Side-chain substitutions in a minibinder against CchlT

The target was CchlT, from Actinomycetes.

Target sequence: MLGVMTEVLFSRENGWIPRVIRENGELVLELGAGADANRDPRRFTLPISEAHLAVIRSDLVRHLLLWSAILPLCAAAGIRGPLDERAAVALLDPILLGAPAEVESFFQDIRWDVRRLVAQGADVELLGRGRLFAALGSATERADWSLVREYDANRGRAR

Starting minibinder sequence: SKEKVKALKKRVRALLKWAEEAYPKYKDILENSKLTEEQRELVIKIIEALEKIIPIYKEILENPINPDILKLYKKAFDLTQLQFFFEDALAAS

Predicted complex (target, then binder):
Amino acid sequence: MLGVMTEVLFSRENGWIPRVIRENGELVLELGAGADANRDPRRFTLPISEAHLAVIRSDLVRHLLLWSAILPLCAAAGIRGPLDERAAVALLDPILLGAPAEVESFFQDIRWDVRRLVAQGADVELLGRGRLFAALGSATERADWSLVREYDANRGRAR
Amino acid sequence: SKEKVKALKKRVRALLKWAEEAYPKYKDILENSKLTEEQRELVIKIIEALEKIIPIYKEILENPINPDILKLYKKAFDLTQLQFFFEDALAAS
């Protein structure tokens, strides 16, 4: 056991989506990304605020958009380099606290991982047109495992 | 429901399309590119993931009444996430 105090404050059922922990008293967004020298995902963290956590808890769409924007920064760190923490922290307010149109405009100016959003159920055509909230909003009931769980639960009854 | 089945299939078709496009690309990179040892190992991991991913997504689409759909989807989805991470690491290398 390390001497570090870690408490998970929020996580989604799909564990690939970044979670929020309190680590040594600090509020931190934690995610696995990239590959280390052993080809395991690297652990990345960045500090966040209580206001950021409140949005992450209540807004799956913004949570996913933030994830998609952080991932290119994690990729740029490569196998051994550090996360550009200043760049990562700079994503927080525009994505989590900005108005939807401002978020969509912001995404025109940054790199983001379309693959991750499509894998979470985003509409590919709407994403391609920059309609990020519409693309993900149409899939909110289908986020995480809920779509697959509902399918699985109904297969015996549909026969 | 009918709508949930349709939504799942749409998602799986998109994921399968990307996997099928990626597979021959990475096979070509492995065979025909000058790679460091670390890069080569990442490419091999990507290929190994794709070889498991593609048949699972095909099974989900071809056999929609399969009693193990949730288990199959979770397995393929986890492998797809790992594939994307290996691709990210490769691109940064």

All structures and binding effects described here were predicted from modelled interfaces, and none was measured.

1. The first design evaluated F84W, and the resulting protein was predicted to bind the target more tightly than the starting design. In the binder's third helix, F84 had rested against target R115 and R116. Tryptophan kept these contacts and also reached A119, suggesting that its broader ring covered more of this target helix. F84W was carried forward in the new incumbent.

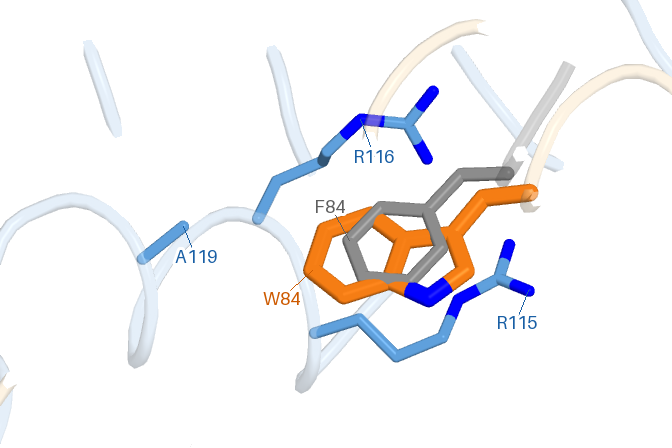
Close-up of F84W with target R115, R116 and A119, showing the old side chain in gray, the new one in orange and target residues in blue. Only one of the repeated predictions is pictured each time, with dashes for its possible hydrogen bonds; only those that persist from model to model count as bonds in the text.

2. The predicted effect of E41Q together with A92M was neutral. In the second helix, glutamine gave up the salt bridge to target R39 but still lay against that arginine. Near the end of the third helix, methionine packed against target A76, where alanine had only grazed A75, and binder L70 gained contact with target R149. Either these changes mattered little or they offset one another. Neither substitution was kept.

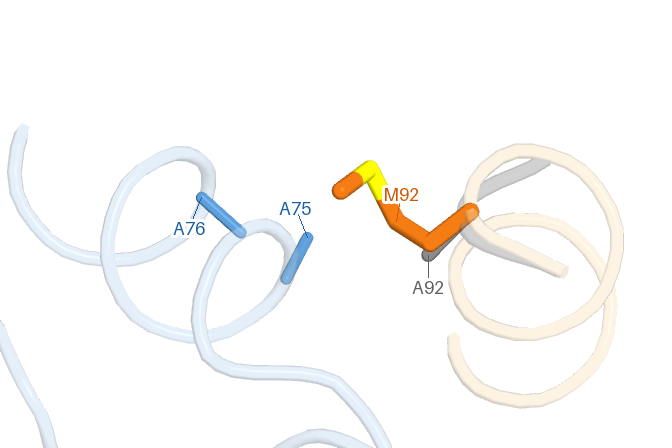
Close-up of A92M with target A75 and A76.

3. Against the target, D78V made for a far worse predicted binder and was discarded. D78, in the third helix, had formed a hydrogen bond with W16 in a target loop, whereas valine scarcely reached that residue. A carboxylate can accept a hydrogen bond from the indole NH and valine cannot, which probably explained much of the loss. Valine's modest helix propensity may have added to it.

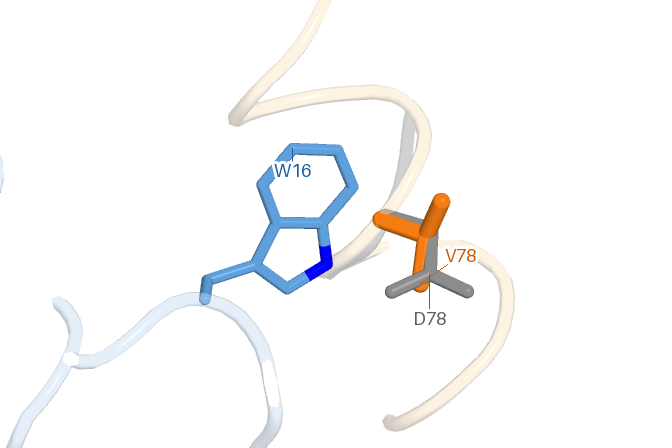
Close-up of D78V with target W16.

4. The next design combined D78L and A89L, and it was predicted to bind far more loosely than the incumbent. It could not be placed reliably on the target, so its contacts were unknown. Leucine could not supply the hydrogen bond from D78 to target W16, while A89, further along the third helix, had only brushed target A35. The result agreed with a need for that hydrogen bond, although A89L may also have contributed. Both were dropped.

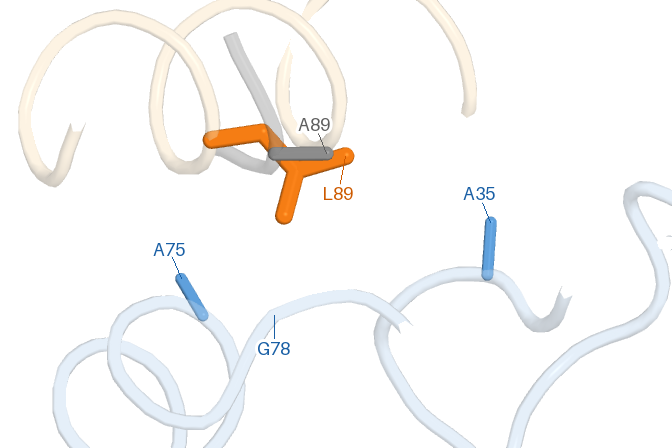
Close-up of A89L with target A35, A75 and G78.

5. The effect of P67Q on predicted binding was neutral, and it was not retained. In the loop before the third helix, proline had made only glancing contact with target R155. Glutamine lay against target Y151 and R155 and formed a backbone hydrogen bond to Y151. The new contacts did not explain the lack of improvement, though a loop freed of proline may pay for such gains in flexibility.

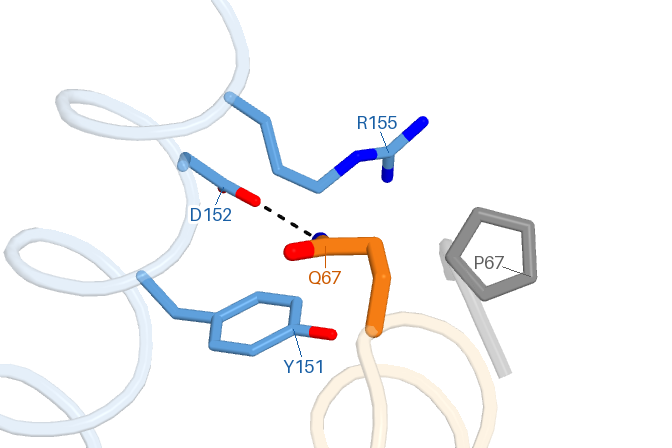
Close-up of P67Q with target Y151, D152 and R155.

6. Together, K10M and L15V made for an essentially unchanged binder in the prediction. Both lay in the first helix, where K10 had formed a salt bridge with target D123 and L15 had packed against target A119. Neither the uncharged methionine nor the shorter valine held a steady contact, so the original interactions appeared dispensable. The incumbent stood.

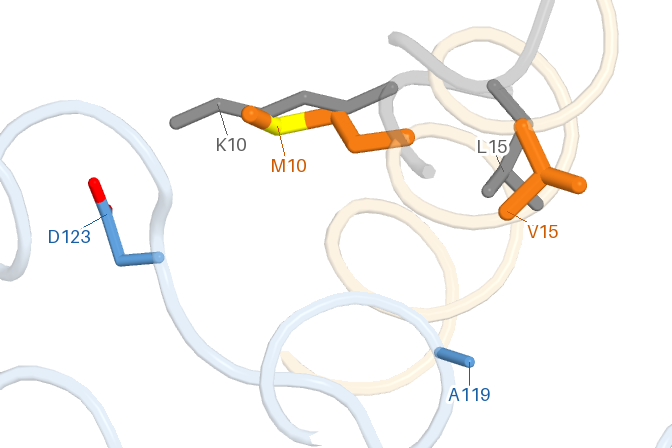
Close-up of L15V and K10M with target A119 and D123.

7. With W18F and F77H, the binder was predicted to be about as tight as the incumbent. In the first helix, phenylalanine preserved the packing of W18 against target R115 and V118, suggesting that a smaller aromatic ring sufficed. In the third helix, F77 had touched target W16, A119 and W145, but the more polar histidine retained only W145. The pair was not carried forward.

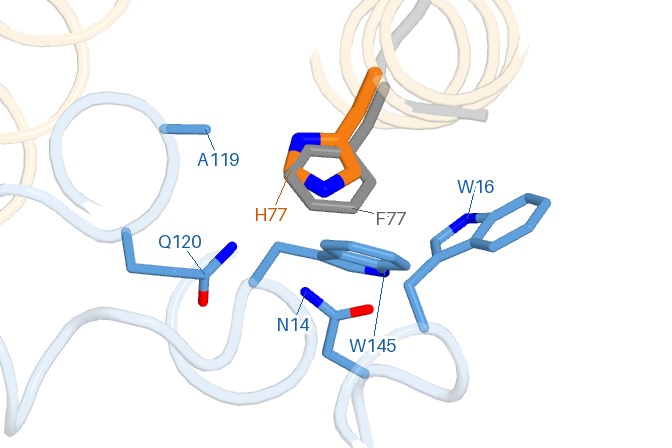
Close-up of F77H with target N14, W16, A119, Q120 and W145.

8. The computed effect of I65P was neutral. This loop residue lost its backbone hydrogen bond to target R155 and, as proline, only skimmed target Y151. Elsewhere, binder P67 settled against target Y151 and R155 and binder L70 against target L147, while binder V5 and F77 lost contact with target Y151 and W16, respectively. The interface seemed to have exchanged contacts of similar value, and the incumbent was retained.

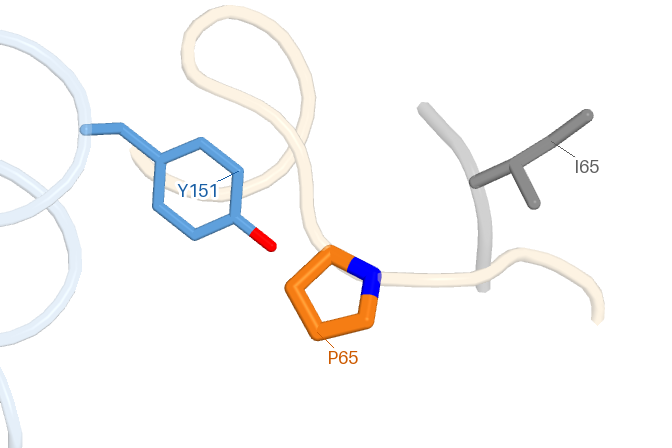
Close-up of I65P with target Y151, with the old binder laid onto the new pose.

9. Against the target, K4N with I69W left predicted binding much as it was. In the first helix, asparagine stayed against target L147 but lost the lysine's packing and salt bridge with E150. In the third helix, isoleucine had lain against target Y151 and R155, whereas tryptophan found no stable partner. This end of the interface again appeared tolerant, and neither substitution was adopted.

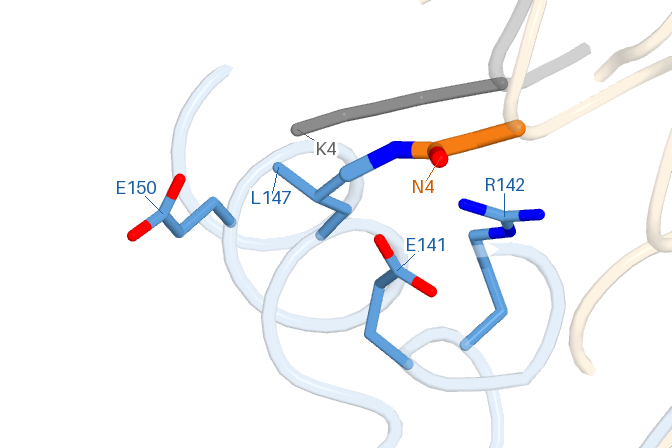
Close-up of K4N with target E141, R142, L147 and E150.

10. S1L and E41I were evaluated together, and the resulting design was expected to bind about as tightly as the incumbent. At the N-terminus, leucine packed against target Y151, where serine had been at the edge of contact with N154. Isoleucine at 41, like glutamine before it, lay against target R39 without a salt bridge. That ion pair thus seemed unnecessary, although each test of it included another substitution. The incumbent remained.

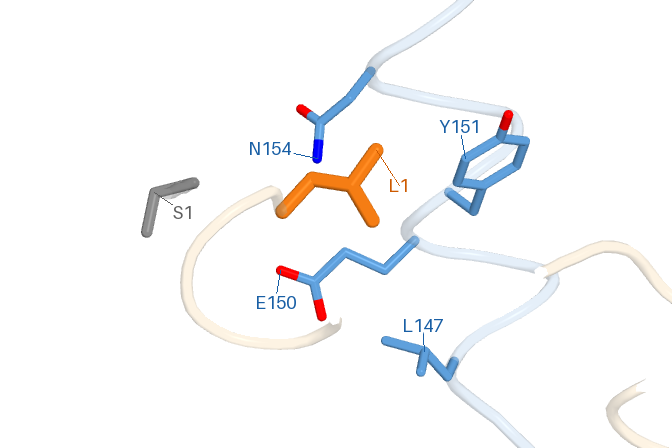
Close-up of S1L with target L147, E150, Y151 and N154.

11. The predicted effect of F77M with D88W, both in the third helix, was strongly detrimental. Methionine kept contact with target A119 and W145 but lost W16. D88 had packed against target A75 and formed a salt bridge with R115, despite lying near the like-charged D113. Tryptophan touched target L71, A75 and D113 but could not pair with the arginine. The lost charge was a plausible cause, although this design could not separate the substitutions. Both were discarded.

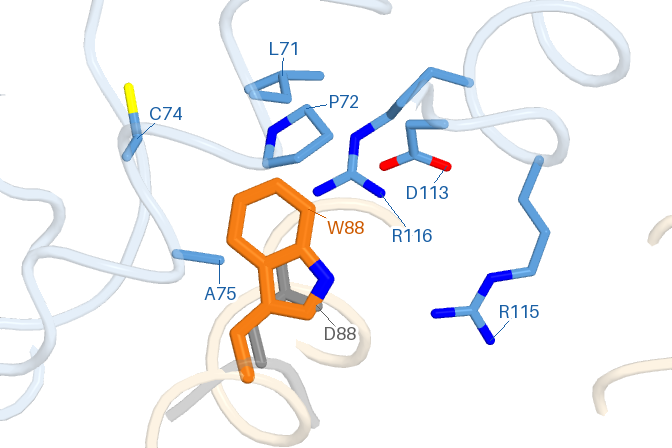
Close-up of D88W with target L71, P72, C74, A75, D113, R115 and R116.

12. W18P made for a much worse predicted binder and was rejected. Tryptophan had packed against target R115 and V118, but the proline variant gave no dependable pose from which to read contacts. Proline lacks both an aromatic ring and the backbone NH needed within a helix. Since phenylalanine had been tolerated here, the loss probably reflected missing packing, a distorted first helix, or both, rather than a need for tryptophan itself.

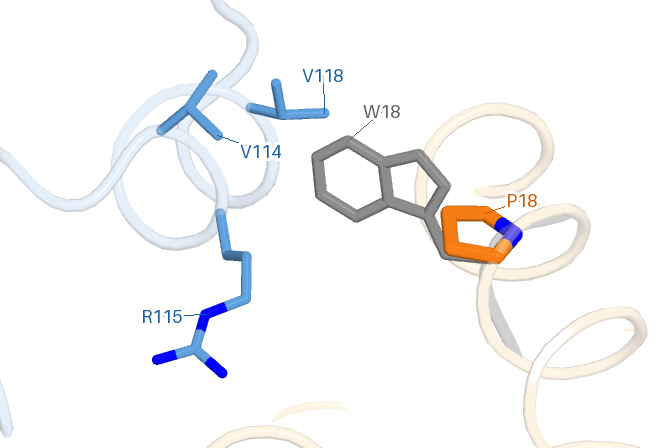
Close-up of W18P with target V114, R115 and V118, with the variant laid onto the earlier design's pose.

13. D88V was evaluated alone, and the resulting binder was predicted to be far looser than the incumbent. Valine kept the contact with target A75 and removed the like-charge pairing with D113, but it lost the salt bridge to R115. As both a small and a large hydrophobic residue had now accompanied a steep loss here, the attraction to arginine appeared to outweigh any repulsion from D113. The aspartate was kept.

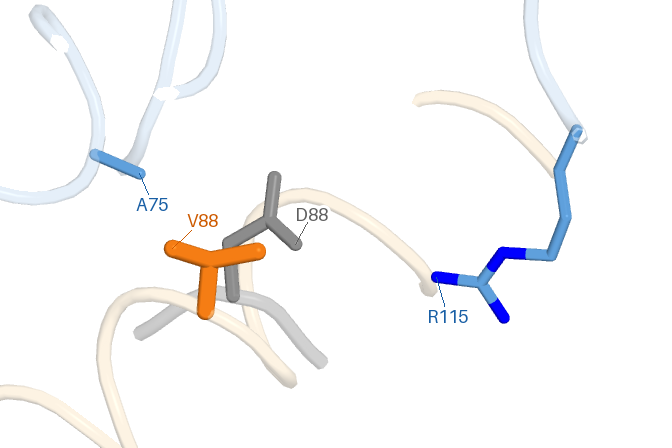
Close-up of D88V with target A75 and R115.

14. The effect of Q81M with F85N on predicted binding was favorable. In the third helix, methionine kept the glutamine's contact with target W16 and replaced its hydrogen bond to R116 with packing. Asparagine at 85 gave up the phenylalanine's packing against target W16, L71 and R116, stayed against A33 and G34, and formed its own hydrogen bond to R116. Binder D88 also gained a salt bridge with target R116, and binder A89 packed against target A35. R116 thus seemed better accommodated, with nonpolar contact from methionine and polar partners for its charged tip, though neither substitution could be credited alone. Both entered the new incumbent.

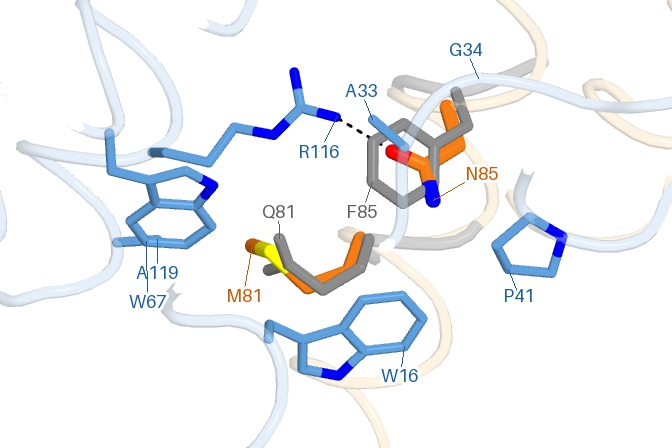
Close-up of F85N and Q81M with target W16, A33, G34, P41, W67, R116 and A119.

15. Against the target, F77M with A92L made for a binder predicted to match the new incumbent. Methionine retained target A119 but lost the phenylalanine's contacts with N14 and W16. Leucine held no steady contact where alanine had grazed target A75, A76 and G78, and binder D88 no longer lay close to target D113. Tolerance of F77M here, albeit in a different background, pointed further to D88W as the cause of the loss in design 11. Neither substitution was kept.

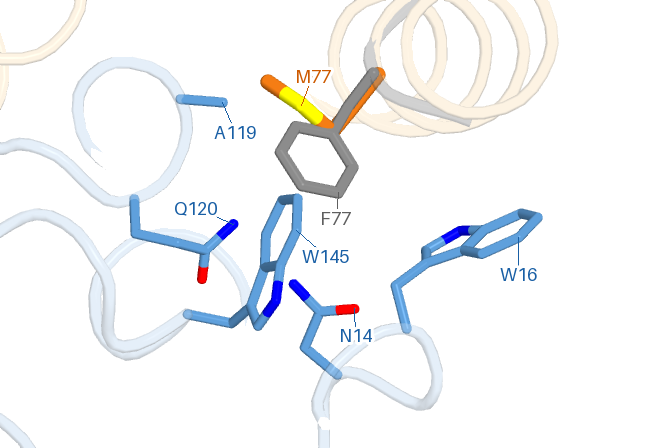
Close-up of F77M with target N14, W16, A119, Q120 and W145.

The best design overall was design 14, which carried Q81M, F84W and F85N. It had a confidently modelled interface and was predicted to bind far better than the starting design.

Final sequence: SKEKVKALKKRVRALLKWAEEAYPKYKDILENSKLTEEQRELVIKIIEALEKIIPIYKEILENPINPDILKLYKKAFDLTMLQWNFEDALAAS

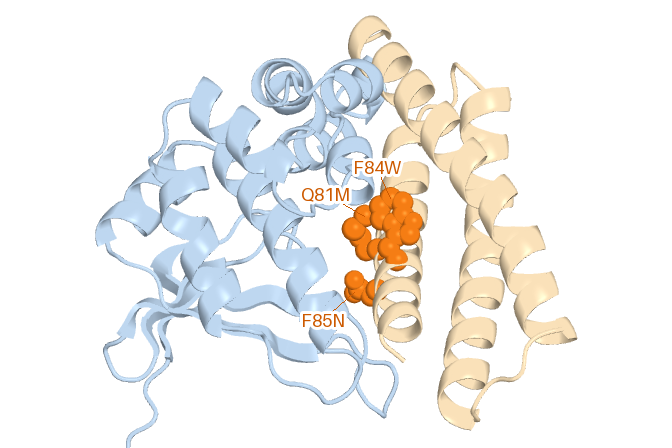
The final complex, with the target in pale blue, the binder in pale orange and side chains that differ from the start as orange spheres.

Taken together, the predictions favored a binder whose third helix engaged target W16 and the helix bearing R115, R116 and A119. They favored a hydrogen-bond acceptor at binder position 78, aspartate in these designs, for target W16, and an acidic residue at 88 for the arginines. They also favored a broad aromatic ring at 84 and, as a pair, methionine at 81 and asparagine at 85 around target R116. At 18, either tryptophan or phenylalanine suited target R115 and V118. The salt bridges from binder E38 to target R80 and from binder E87 to target R115 persisted but were never tested.

The predictions were largely indifferent to the substitutions tried near the binder's termini, in the loop before its third helix and at positions 10, 15, 41 and 69, and position 77 tolerated histidine or methionine in paired substitutions. Extra contact around target Y151 brought no computed gain. What the predictions most clearly disfavored was a hydrophobic replacement for D78 or D88, or a proline at position 18 in the first helix.